Mutations in a minibinder against an Acetobacteraceae PaaI-like acyl-coenzyme A thioesterase

Target, possibly one domain of the full protein: MDIQALEALMHAELPMTAAWGVRVLEAGDGEARLRLDPLPVLLRPGPTLSGPAMMGLADMAMWAALLAISGGEDRSLTASLSMQFLRPAGNAAVVAHARLIKPKGRSLYGEVLITRAADGVLVAHATSGWVAVSPAGGR

Starting binder, 66 residues: DDDDDDDDAEEFLRAVRAFFSAFEEQYASFERSGNMTDDDREILQQLAQYFMSRIARFIRLARESQ

The binder lays two helices across the target. The first lies along the target strand from Leu77 to Met83 and reaches Arg106. The second covers a largely nonpolar target surface that includes Leu14, Met16, Trp20, Val41 and Pro52, with acidic Asp59 and Glu13 alongside. Every structure and outcome here is computed, and none comes from a binding measurement. Each candidate is built on and compared with the baseline, the best design so far.

Candidate 1 is F12A, removing a first-helix ring that has no stable target contact. The modelled interface is about as good as before. The binder shifts and Ala12 meets target Val131, while gains and losses along the strand may cancel. The mutation is not kept.

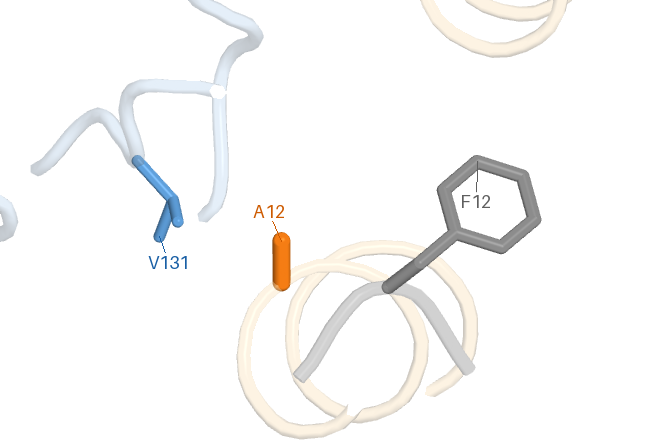
F12A near target Val131, with the old binder overlaid on the new pose; old side chains are gray, new ones orange and target residues blue. Throughout, dashed lines are the polar contacts of just the one model drawn; the text counts only contacts that most of the models share.

Candidate 2 is Q26M/F30L/Y50A/S65A. Binder Gln26 hydrogen-bonds to the target's Met83 backbone, Phe30 rests against target Pro52 and Phe85, Tyr50 hydrogen-bonds to target Asp59, and Ser65 grazes target Arg75. Predicted affinity is essentially unchanged, so the baseline stays. Ala50 loses the hydrogen bond, while Met26 reaches target Leu81 and Leu30 adds target Met55, perhaps in compensation.

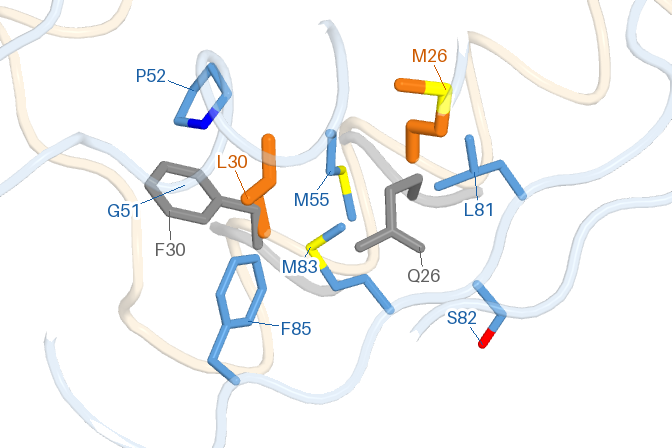
F30L and Q26M with target Pro52, Met55, Leu81, Met83 and Phe85.

In candidate 3, D4N/A22R/S65A/Q66F, the replaced Ala22 sits against target Ser80, while the other positions have little or no contact. The modelled interface deteriorates, and the binder cannot be placed reliably. Arginine may crowd the strand, though its effect is not isolated.

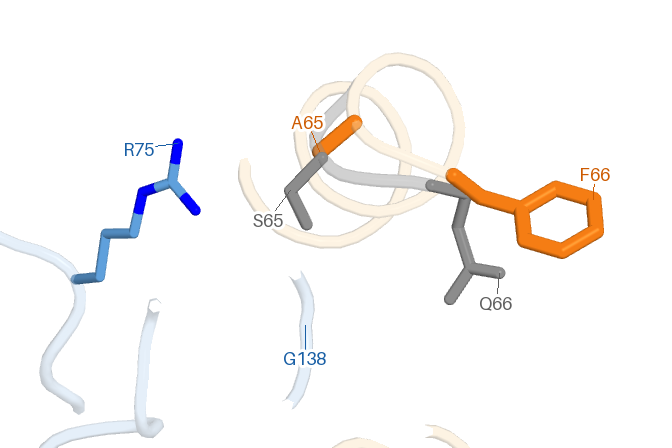
S65A and Q66F, overlaid on the earlier pose, with target Arg75 and Gly138.

Candidate 4 is S65A alone, removing the hydroxyl near target Arg75. The modelled interface holds level, and serine stays. Alanine makes the same glancing contact, suggesting that the hydroxyl matters little in this baseline.

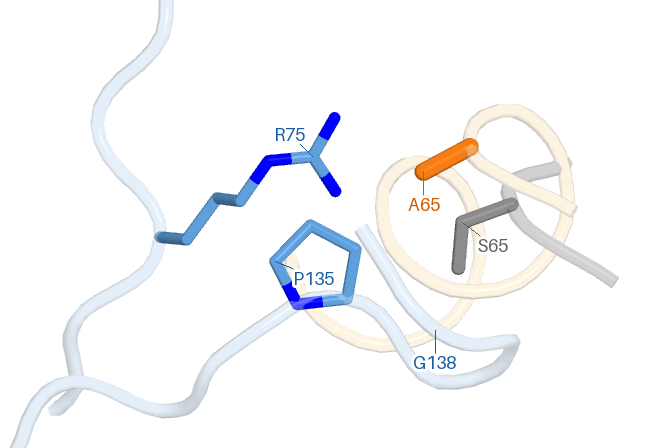
S65A with target Arg75, Pro135 and Gly138.

Candidate 5 is D8E/A15H/A22T/R60Y. Binder Asp8 has no steady partner, Ala15 and Ala22 face the target strand, and Arg60 forms a salt bridge with target Glu13. The set is expected to reduce affinity. No dependable pose emerges, so the lost charge pair and added bulk at the strand are only possible causes.

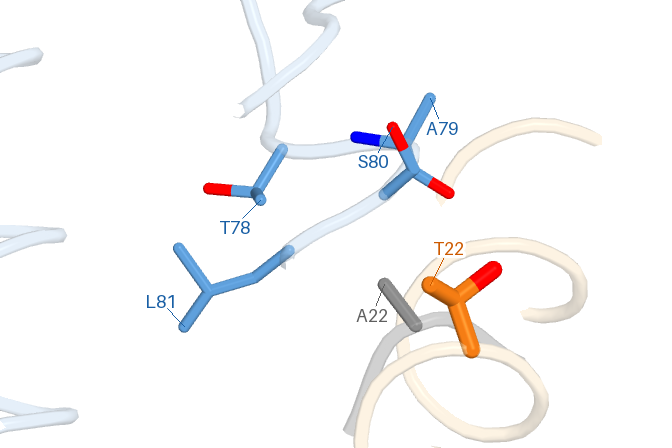
A22T, overlaid on the earlier pose, with target Thr78 through Leu81.

Candidate 6 carries A18Q/D39P/I43R/L44A. Binder Ala18 contacts target Ala79, Asp39 skims target Pro45, and Ile43 and Leu44 share target Pro52. Expected affinity stays about the same, and the baseline is retained. The pose is uncertain, leaving it unexplained why losing these hydrophobic side chains costs so little.

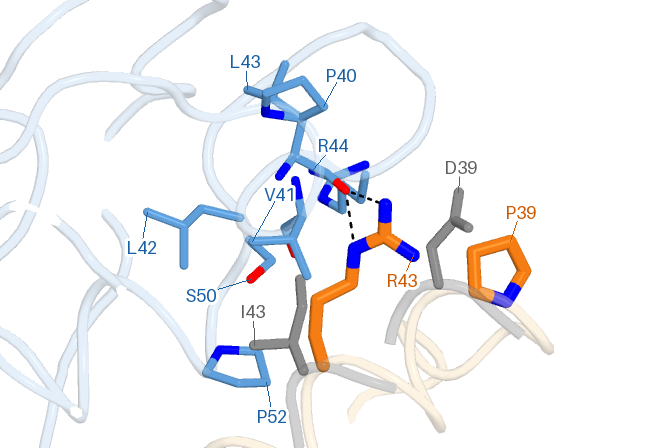
I43R and D39P with target Pro40 through Arg44, Ser50 and Pro52.

Candidate 7 is D40E/R54Y. Binder Asp40 lightly touches target Arg44 and Ser50. Binder Arg54 pairs with target Asp59, hydrogen-bonds to Thr78 and lies against Leu14, Leu77 and Trp130. The modelled interface deteriorates, with no trustworthy pose. Tyrosine cannot supply the positive charge that complements Asp59, which is the likelier cause.

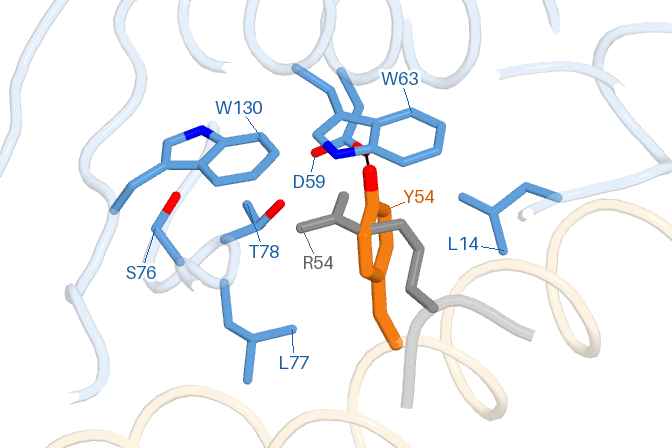
R54Y with target Leu14, Asp59, Leu77, Thr78 and Trp130.

Candidate 8 is Q46M/F51Y. Binder Gln46 touches target Met16 and hydrogen-bonds to Trp20, while binder Phe51 rests against target Asp59. The modelled interface improves, and this becomes the baseline. Met46 contacts target Met16, Trp20 and Val41, whereas Tyr51 only brushes Asp59. A flexible nonpolar chain plausibly suits that patch better than an amide, but neither mutation is tested alone.

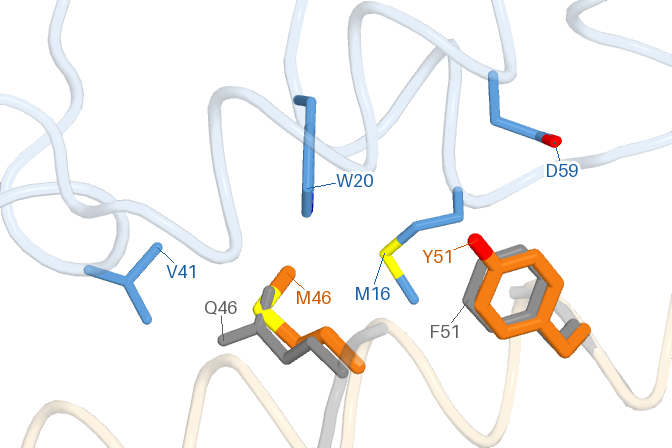
Q46M and F51Y with target Met16, Trp20, Val41 and Asp59.

Candidate 9 is L47K/Q49L/F58M/L61F. Binder Leu47 lies against target Trp20 and Pro52, Gln49 against target Met16, and Phe58 against target Arg75, Leu77 and Val133; binder Leu61 is peripheral. These mutations are expected to reduce affinity sharply. The pose is unresolved, but putting lysine's charge against a nonpolar surface is a likely penalty.

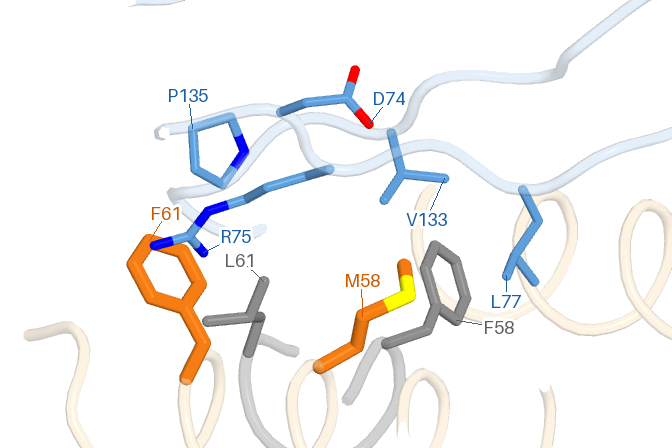
F58M and L61F, overlaid on the earlier pose, with target Arg75, Leu77 and Val133.

Candidate 10, D1Q/A22R/N35F/L47Y, replaces the same leucine, along with the binder's free Asp1, Ala22 beside target Ala79, and Asn35 near target Arg44. The modelled interface deteriorates greatly and yields no reliable placement. Larger, more polar side chains may fit poorly at binder positions 22 and 47.

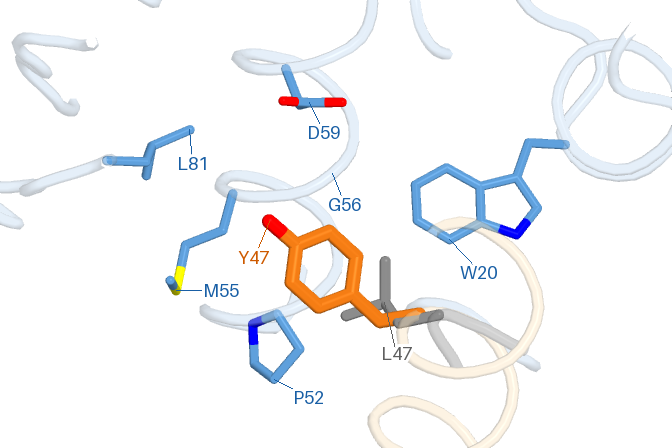
L47Y with target Trp20, Pro52, Met55 and Asp59.

Candidate 11 is A22Q/Y50F. Binder Ala22 touches target Ala79, and Tyr50 sits among target Leu14, Met16 and Met60 while bonding to Asp59. The pair is expected to reduce affinity, and the new contacts are uncertain. Either the missing hydroxyl or the longer side chain at the strand could be responsible.

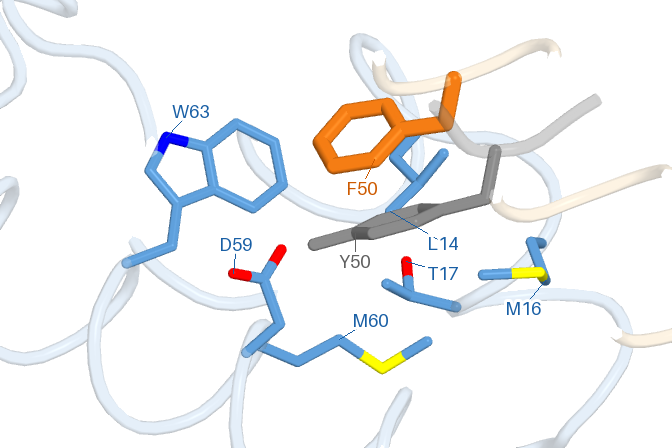
Y50F with target Leu14, Met16, Asp59 and Met60.

Candidate 12, L44Y, changes a leucine resting on target Pro52. The modelled interface improves, and the mutation carries forward. Tyr44 keeps the same partner, and aromatic rings often stack well on proline, which may explain the gain. Elsewhere, binder Asn35 and Asp39 engage target Arg44, although binder Leu47 loses contacts.

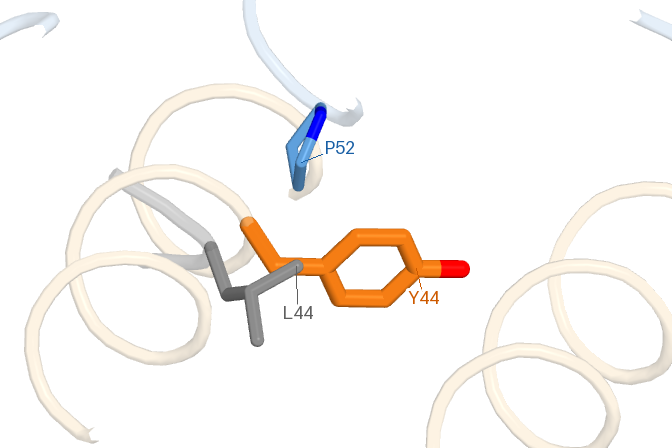
L44Y with target Pro52.

Candidate 13 is E11S/A15L. Binder Glu11 pairs with target Arg106 and bonds to the Ser134 backbone; binder Ala15 touches target Val131. Here the modelled interface deteriorates. Neither new residue holds a steady contact, suggesting a cost from the lost charge, a poor leucine fit, or both.

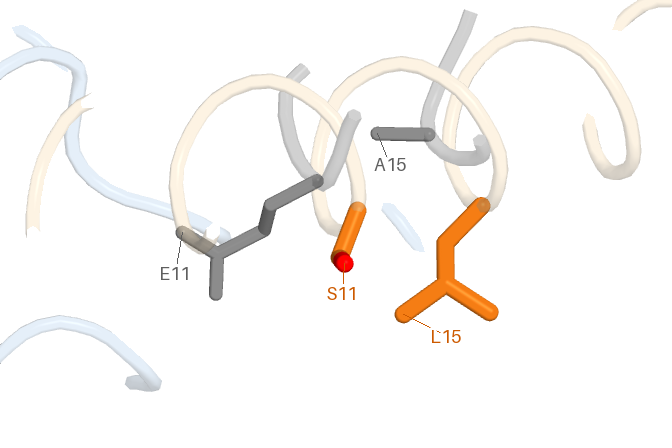
E11S and A15L, with the old binder overlaid on the new pose and no target residue near enough to draw.

Candidate 14 is R54Q, at the arginine paired with target Asp59. It is expected to reduce affinity. Gln54 retains only target Leu14, giving up the salt bridge and the hydrogen bonds to target Ser76 and Thr78. As with the earlier tyrosine, the inference is that this site prefers arginine's charge and reach.

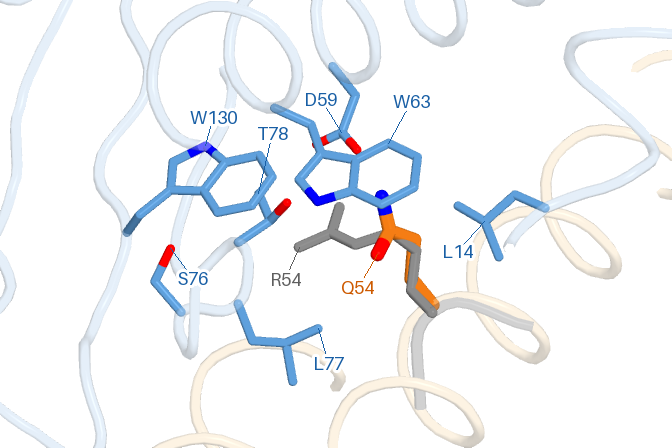
R54Q with target Leu14, Asp59, Ser76, Thr78 and Trp130.

Candidate 15 is A15Q/I43V. Binder Ala15 contacts target Val131, and Ile43 sits among target Trp20, Val41, Leu42, Pro52 and Ala53. The modelled interface improves, giving a new baseline. Gln15 keeps its partner, and Val43 gives up only Ala53. Binder Asp8 takes over the salt bridge to target Arg106 from Glu11. The local contacts do not clearly explain the gain.

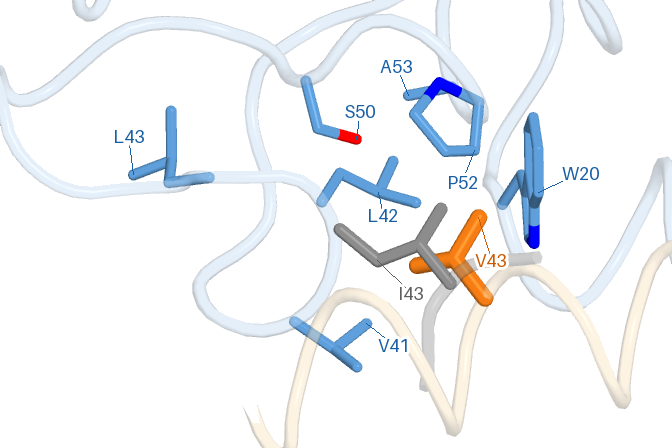
I43V with target Trp20, Val41, Leu42, Pro52 and Ala53.

Candidate 16, D8E/D40E, lengthens the acids paired with target Arg106 and Arg44, respectively. It is expected to enhance affinity and is adopted. Glu8 lies against target Arg106 and Val133, without a salt bridge in this model. Glu40 keeps its bridge and also contacts target Ser50 and Pro52. The extra methylene groups may allow closer packing.

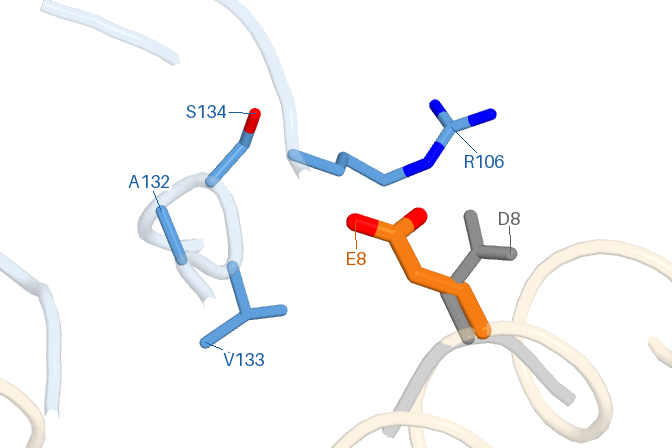
D8E with target Arg106 and Ala132 through Ser134.

Candidate 17 is A9D/Y27A/D39N/Y50M. Binder Ala9 and Tyr27 lack stable partners, Asp39 touches target Val41, and Tyr50 still bonds to target Asp59. The modelled interface improves, and the whole set is kept. Asp9 pairs with target Arg106 and hydrogen-bonds to Ser134. Asn39 bonds to the backbone of target Pro40 and Leu43, plausibly because an amide can donate hydrogen bonds. Ala27 stays out of contact, and Met50 touches target Leu14, Met16 and Asp59 without the old hydrogen bond. The new polar contacts may outweigh that loss, though the contributions cannot be separated.

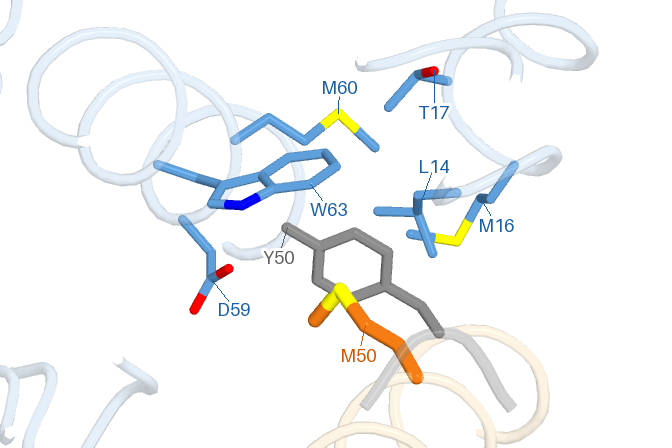
Y50M with target Leu14, Met16, Asp59 and Met60.

Candidate 17 is the best design overall, with a confidently modelled interface that is greatly improved over the start. It carries D8E/A9D/A15Q/Y27A/D39N/D40E/I43V/L44Y/Q46M/Y50M/F51Y.

Final sequence: DDDDDDDEDEEFLRQVRAFFSAFEEQAASFERSGNMTDNEREVYQMLAQMYMSRIARFIRLARESQ

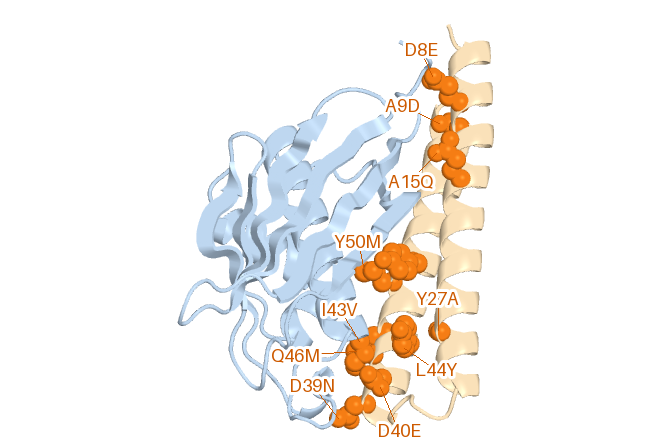
The final complex, with the target pale blue, the binder pale orange and side chains that differ from the start as orange spheres.

The predictions favor a nonpolar face on the binder's second helix: Val43, Met46, Leu47 and Met50 over target Leu14, Met16, Trp20, Val41 and Pro52, with tyrosine at binder position 44 against that proline. Beside this face, they favor arginine at 54 for target Asp59, which also accepts a hydrogen bond from binder Tyr51 in the final model. Single mutations support Tyr44 and Arg54; the other preferences rest on grouped mutations or modelled contacts. Binder Phe12, Val16, Phe19 and Phe58 supply hydrophobic cover around the target strands. At the edges, the models favor acids at 5, 8 and 9 for target Arg106, glutamate at 40 for target Arg44, and an amide at 39 for the target backbone. They argue against replacing Arg54 with a neutral residue and, less directly, against leaving target Arg106 without an acidic partner, enlarging binder Ala22, or putting a charged or bulky polar side chain at 47.